Biochemist: The target is a glyoxalase/fosfomycin resistance/dioxygenase domain-containing protein, with this sequence: MLLAPYLTFYGNCRAAFEFYEMALGGKIMAMISFADMPADATAPEIANDLIMHAHMTIGEQTLMASDAPPEQAGSPTQGICLSLQVDDAAEAETLFGRLAEGGTVQMPLQETFWATRFGMVTDRFGTPWMVNCSNDWRPDQP

The starting design is a 66-residue minibinder: SPPSPDEFMELWRFFLEVVRKRLPPEQVGSPRAYKDEVELIFRNFAEFFGVEVDDDLLRRFDELMQ

Structure prediction before any mutation:
Amino acid sequence: MLLAPYLTFYGNCRAAFEFYEMALGGKIMAMISFADMPADATAPEIANDLIMHAHMTIGEQTLMASDAPPEQAGSPTQGICLSLQVDDAAEAETLFGRLAEGGTVQMPLQETFWATRFGMVTDRFGTPWMVNCSNDWRPDQP
Amino acid sequence: SPPSPDEFMELWRFFLEVVRKRLPPEQVGSPRAYKDEVELIFRNFAEFFGVEVDDDLLRRFDELMQ
């Protein structure tokens, strides 16, 4: 059994994934849109570059996404964050700074009692992240 | 108006060839994981055409994935 995040965008999936490739060192493995259909296949008026499926790896993890029809856009996702666990404080500072560009910082990257660096940010595409650098963290430690 | 189920599955058959080229099975961890990922694409494809995915369409999808 595998657990993988699946994100929904409403027209900006490609831009978001290209941003994650640059910001997080992700590798886009697939980016599939209606533009790949033959023109004579009676393609509907959704010939714009909406993404039917995107598949990316970040480290050893899989991130998937698609664009839903733009008229279905709703409220931002709540109660879920994507957590980046990193081993190096300088890397944490770099990643958080990149994610924060054009986004909204809920918690500035800082030292906490459980982490050398921890922060929370919603990026410019509305994806909520946390960045955690805790080389000494263990579930049972006081 | 939405395409008929037969029209929709013909459009899907064309698109599935694109999917197989752009998302090769070796890039996904297992045959079951691959089929599950392709089913996500199938459901998104149906949504854009305004087609509801019922048991008959899922059966026809499964047959193409064999």

How does it sit?

Structural biologist: Two helices and the loop between them make the contact. Binder Phe15, Phe45, Phe48 and Phe49 cover a hydrophobic patch around target Phe34, Met37 and Met52, while binder Glu37 hydrogen-bonds to His53 and His55 on a target strand. All structures and outcomes here are computed, not measured.

Biochemist: Take E47A. In the binder's second helix, Glu47 rests on target Pro69 and hydrogen-bonds to Gln72.

Structural biologist: It is predicted to be beneficial, and this design becomes the incumbent, the best so far. Ala47 only grazes target Pro69 and Glu71, while binder Phe48 trades target Asp67 for Pro70. A small residue may let the helix settle against this loop.

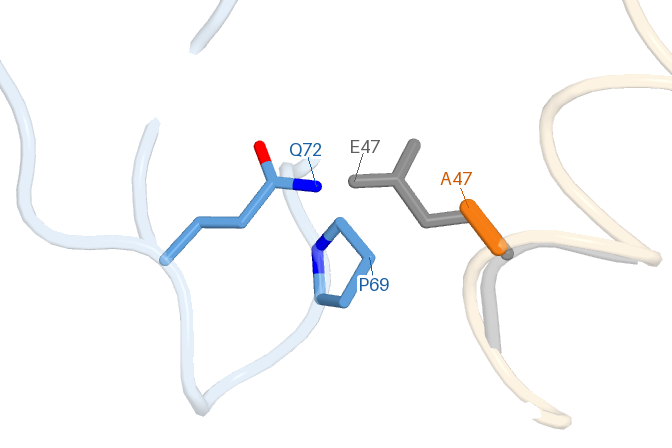
E47A beside target Pro69 and Gln72, with the old side chain gray, the new one orange and target residues blue. In every panel, a dashed line is a polar contact in that particular model; the text follows the consensus of the predictions, so the two can differ.

Biochemist: What about E37R? Binder Glu37, in the same helix, bonds to both target histidines and touches Met64.

Structural biologist: That design ranks lower. Arg37 keeps target His53 and Met64 but loses His55, and binder Asn44 loses its bond to target Tyr6. A carboxylate probably suits the histidine pair better than a long, positive side chain.

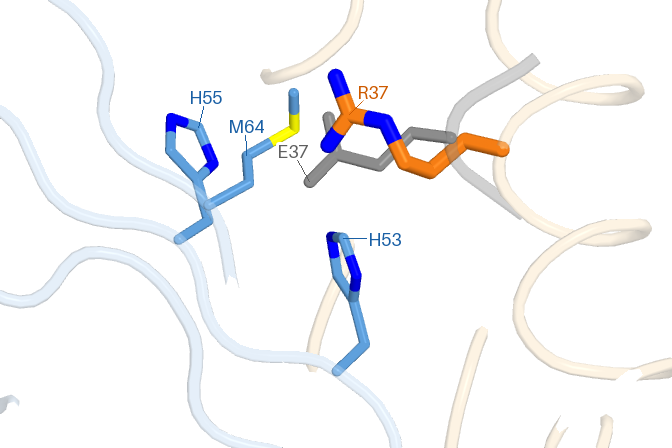
E37R with target His53, His55 and Met64.

Biochemist: In the binder's first helix, Phe15 touches target Ile32, Ser33, Phe34, Met37 and Met52. How does F15I fare?

Structural biologist: Predicted affinity decreases sharply. Ile15 retains only the target methionines, and binder Phe49 loses target Phe34. A short, branched side chain seems to lack the reach for this patch.

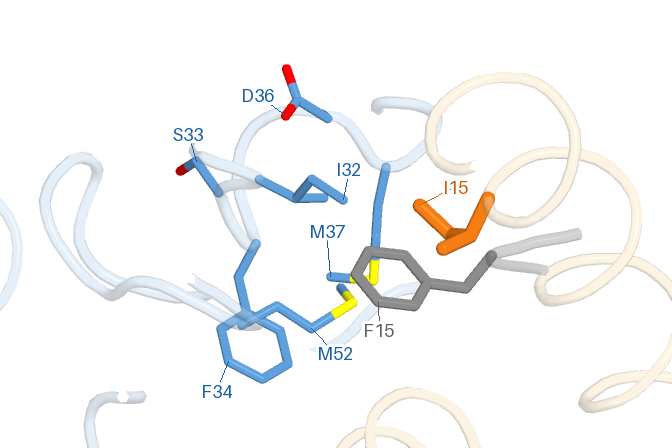
F15I among target Ile32, Ser33, Phe34, Asp36, Met37 and Met52.

Biochemist: And F15W, replacing the same phenylalanine?

Structural biologist: It ranks below the incumbent. Trp15 touches only target Phe34 and Met37, and binder Asn44 loses its bonds to target Tyr6 and Ser66. The wider ring may fit awkwardly and shift the other helix.

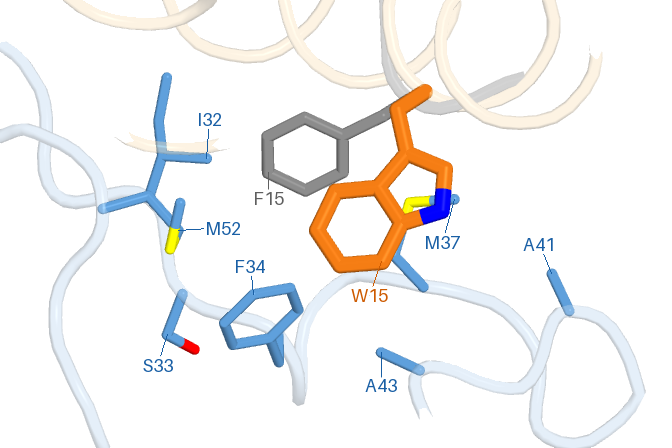
F15W near target Ile32, Phe34, Met37 and Met52.

Biochemist: What does A47Y do, where the binder's alanine just brushes target Pro69 and Glu71?

Structural biologist: It is predicted to be strongly deleterious. Tyr47 lies against target Pro69 and hydrogen-bonds to Gln72, much as glutamate did, and binder Phe48 loses target Pro70. Bulk here may hinder the neighbor's fit despite the added bond.

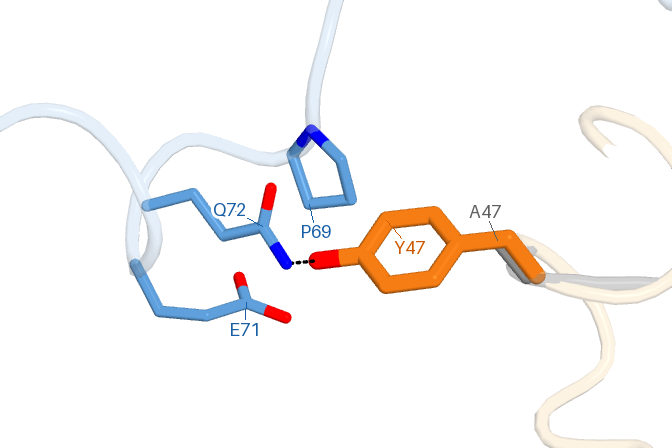
A47Y facing target Pro69, Glu71 and Gln72.

Biochemist: Consider R22K+F48Y. Binder Arg22 touches target Ile32 and forms a salt bridge with Asp36. Binder Phe48 sits among target Phe34, Ile46, Leu50, Met52 and the loop from Ala68 to Pro70.

Structural biologist: Predicted affinity increases, so both mutations enter the incumbent. Lys22 preserves the salt bridge. Tyr48 keeps most of the ring's contacts and adds a hydrogen bond to the backbone of target Asp67. That bond is a plausible reason, but neither mutation is tested alone.

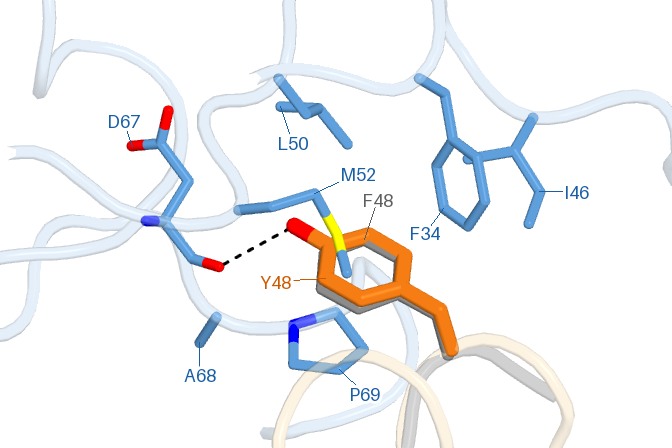
F48Y amid target Phe34, Ile46, Leu50, Met52, Asp67 and Pro69.

Biochemist: How about F14R+F15M+P24K? Binder Phe14 meets target Pro38 and Ala41, and Phe15 now meets target Ile32, Met37 and Met52. Pro24, in the binder's loop, has no lasting contact.

Structural biologist: This design ranks higher and takes over as the incumbent. Arg14 forms a salt bridge with target Asp40 and keeps Ala41. Met15 fits against target Phe34, Met37 and Met52, while Lys24 has no stable partner. The charge pair and methionine's flexible reach could both help, though the credit cannot be divided.

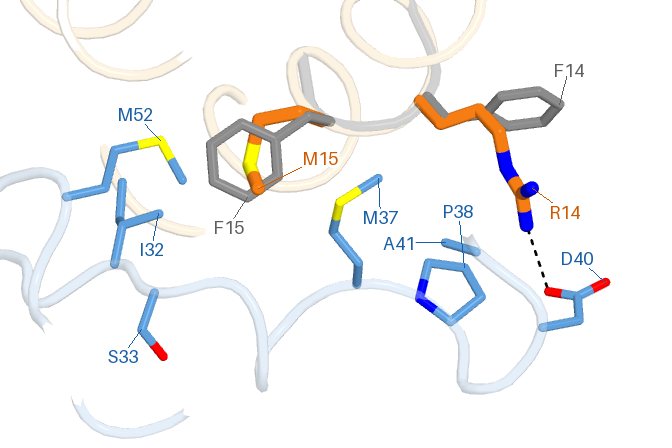
F15M and F14R near target Met37, Pro38, Asp40, Ala41 and Met52.

Biochemist: Then K22F+E37Y+N44M. Binder Lys22 pairs with target Asp36, Glu37 with the histidines, and Asn44 bonds to target Tyr6 and the Met52 backbone.

Structural biologist: It ranks far lower, and the binder cannot be placed reliably, so there are no new contacts to describe. Replacing these polar anchors together may remove what orients it.

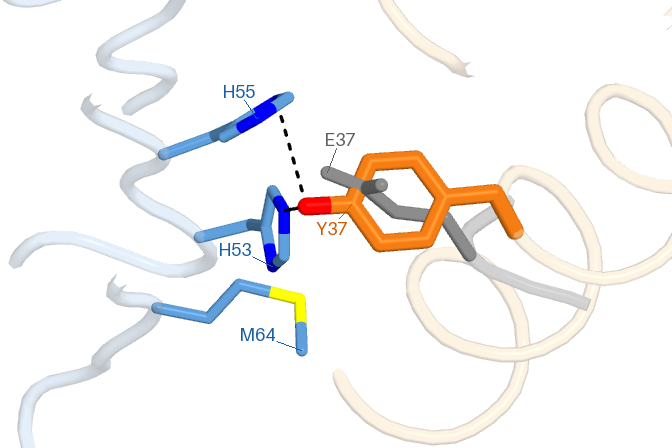
E37Y with target His53, His55 and Met64.

Biochemist: What happens with K22R+F49K? Binder Lys22 touches target Ile32 and pairs with Asp36, and Phe49 lies against target Phe34 and Pro44.

Structural biologist: The combination is predicted to be deleterious. Arg22 maintains the salt bridge, but Lys49 only skims target Phe34 and loses Pro44. Swapping a ring for a charge at this hydrophobic spot is the likelier cause, though it is not isolated.

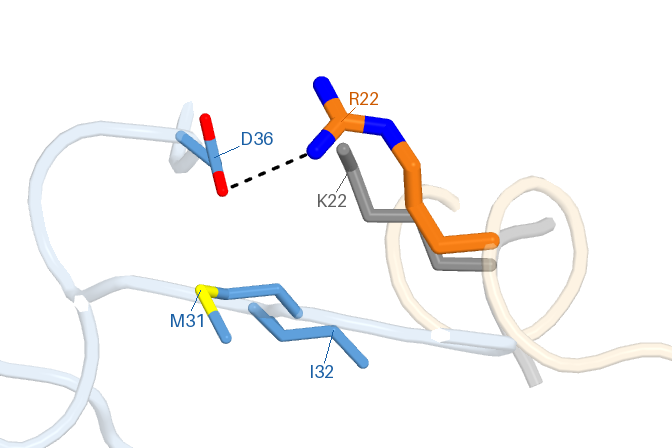
K22R near target Met31, Ile32 and Asp36.

Biochemist: And L40I+I41F? In the binder's second helix, Leu40 touches target Tyr6, and Ile41 touches target Met52 and His53.

Structural biologist: Predicted affinity decreases. Both positions keep their partners, and Phe41 and Met15 even gain target Ile32. The contacts do not explain the loss.

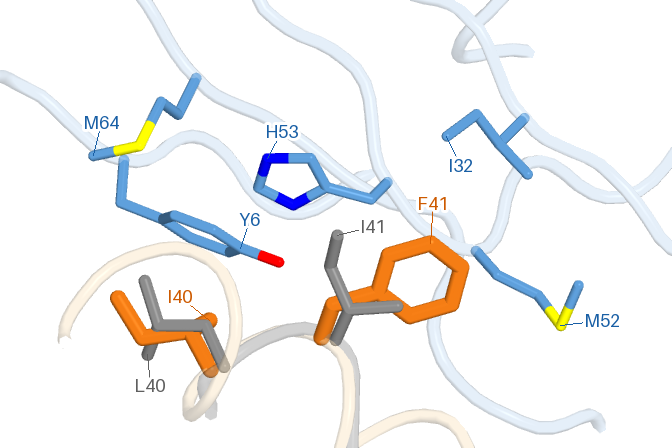
I41F and L40I beside target Tyr6, Ile32, Met52, His53 and Met64.

Biochemist: Binder Ala47 makes only glancing contact with target Pro69. What does A47G give?

Structural biologist: It is predicted to be neutral, and the incumbent keeps alanine. Gly47 brushes the proline just as lightly, suggesting that smallness matters more here than the methyl group.

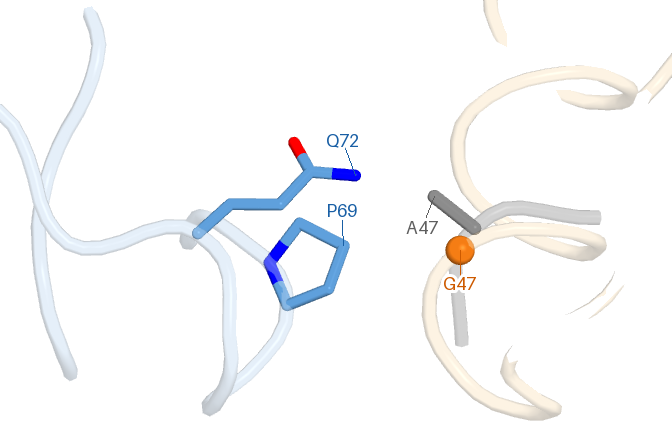
A47G beside target Pro69 and Gln72.

Biochemist: Consider E37R+F45L+F49N. Binder Glu37 bonds to the target histidines, Phe45 covers target Phe34 and Met52, and Phe49 covers target Phe34 and Pro44.

Structural biologist: That design ranks much lower. Arg37 bonds to neither histidine, Leu45 keeps its partners, and Asn49 makes no persistent contact. Binder Leu23 also loses target Ala30 and His55. E37R was unfavorable alone, and shedding aromatic cover probably adds to the cost.

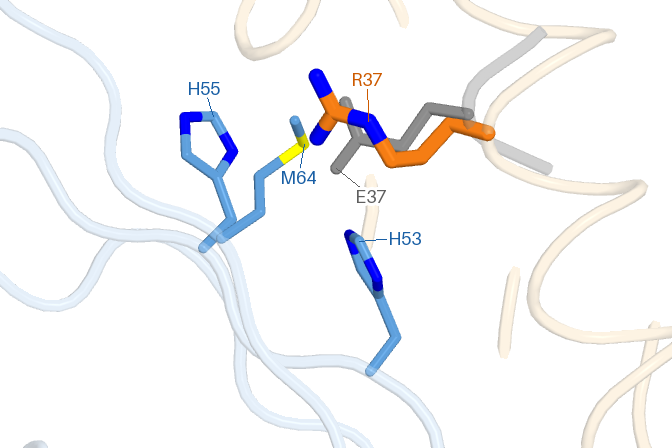
E37R against target His53, His55 and Met64.

Biochemist: What about K22I+E37Q+F45R? That changes the binder's partner for target Asp36, its histidine-binding glutamate, and the ring over target Phe34 and Met52.

Structural biologist: Predicted affinity decreases steeply. Ile22 cannot form the salt bridge, Gln37 bonds to target His53 but not His55, and Arg45 puts a charge against the hydrophobic patch. Any of these could contribute.

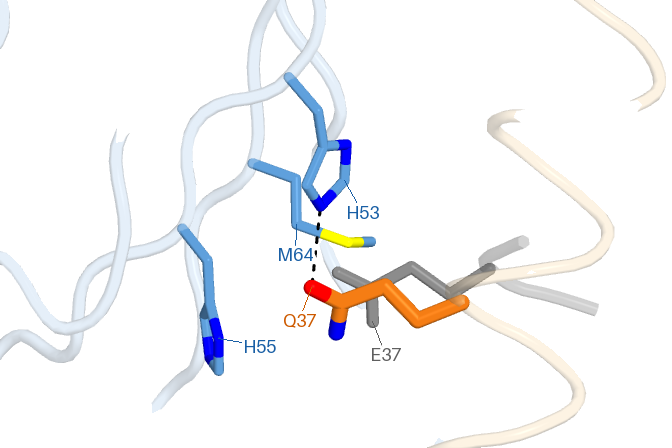
E37Q with target His53, His55 and Met64.

Biochemist: In the binder's loop, Leu23 rests against target Ala30 and His55. How does L23D fare?

Structural biologist: It is predicted to be highly deleterious. Asp23 keeps only target Ala30, and binder Phe49 loses target Pro44. Leucine probably shields the strand surface, where a partly buried carboxylate would give up water for little return.

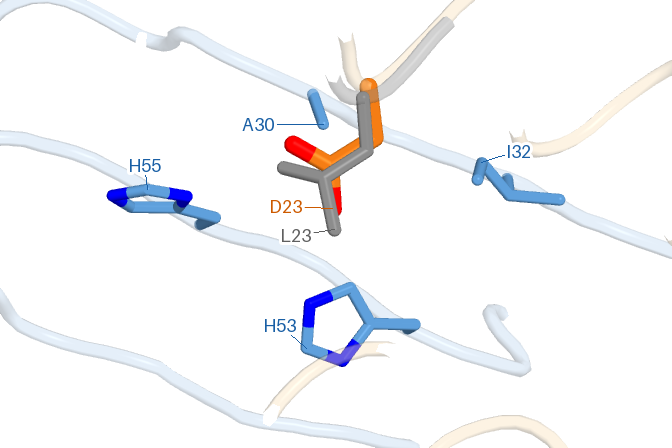
L23D near target Ala30, Ile32, His53 and His55.

Biochemist: And R14Y+E37Y+F45Y? Binder Arg14 pairs with target Asp40, Glu37 holds the histidines, and Phe45 meets target Phe34 and Met52.

Structural biologist: It ranks far below the incumbent, with no trustworthy placement of the binder. The other design with E37Y also lacked one, which casts suspicion on that mutation, but both carry other changes.

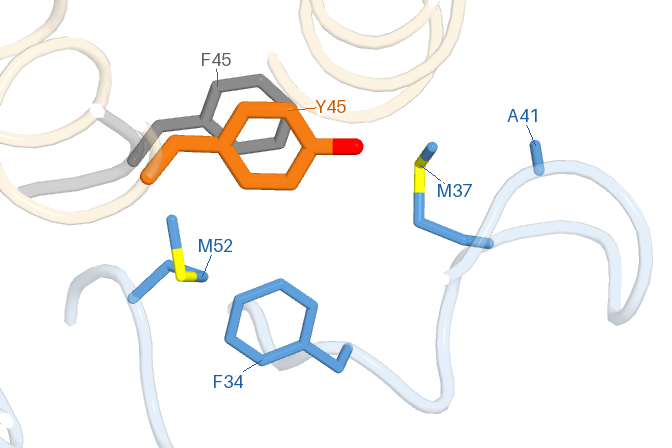
F45Y near target Phe34, Met37, Ala41 and Met52.

Biochemist: What of M15Y+Q27N? Binder Met15 touches target Phe34, Met37 and Met52, and Gln27, in the binder's loop, touches target Met29.

Structural biologist: The pair is predicted to be neutral, so the incumbent stays. Asn27 keeps its partner. Tyr15 retains target Met37 and Met52, gains Ile32 and Asp36, and bonds to the Ser33 backbone, but loses Phe34. Binder Tyr48 loses target Pro70, so gains and losses may cancel.

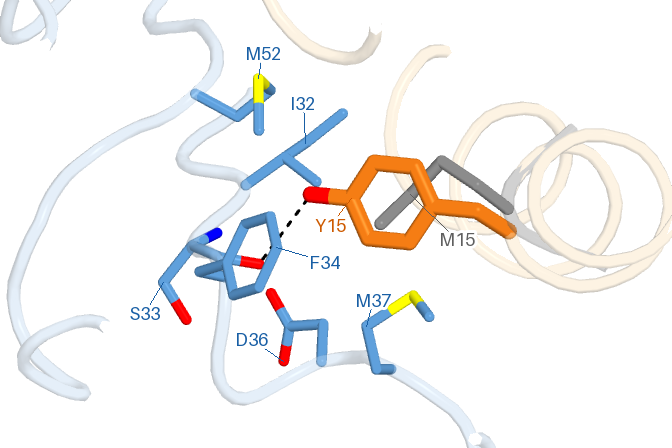
M15Y among target Ile32, Ser33, Phe34, Asp36, Met37 and Met52.

Biochemist: Which design is best overall?

Structural biologist: The one carrying F14R+F15M+R22K+P24K+E47A+F48Y. It ranks far higher than the start, with a confidently predicted interface: SPPSPDEFMELWRRMLEVVRKKLKPEQVGSPRAYKDEVELIFRNFAAYFGVEVDDDLLRRFDELMQ

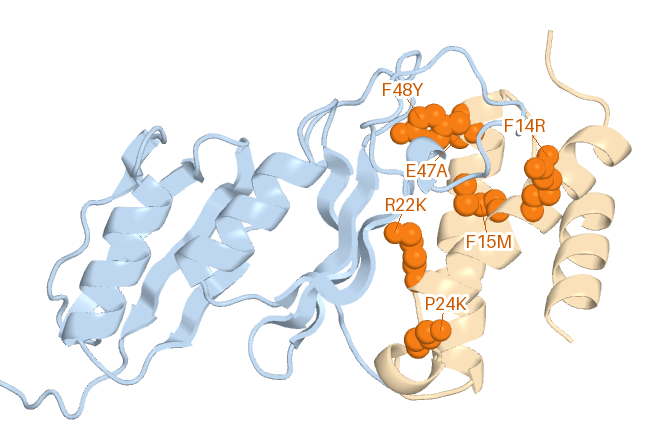
The final complex, with the target pale blue, the binder pale orange and side chains that differ from the start as orange spheres.

Biochemist: So what does this target want from a binder?

Structural biologist: The predictions favor hydrophobic cover over target Phe34, Met37 and Met52, from binder Met15, Phe45, Tyr48 and Phe49, with Tyr48 also bonding to the target backbone. Position 15 seems to need reach without excess width, as methionine, phenylalanine or tyrosine provides. Leucine suits position 23, and alanine or glycine suits 47.

Around that core, they favor binder Glu37 for target His53 and His55, Asn44 for target Tyr6 and the Met52 backbone, and positive residues at 14 and 22 for target Asp40 and Asp36. The support for 14, 22, 44, 45, 48 and 49 comes only from contacts and combined mutations.

They disfavor isoleucine or tryptophan at 15, aspartate at 23, arginine at 37 and bulk at 47. More tentatively, avoid charged or small polar residues at 45 and 49, and the L40I+I41F pair.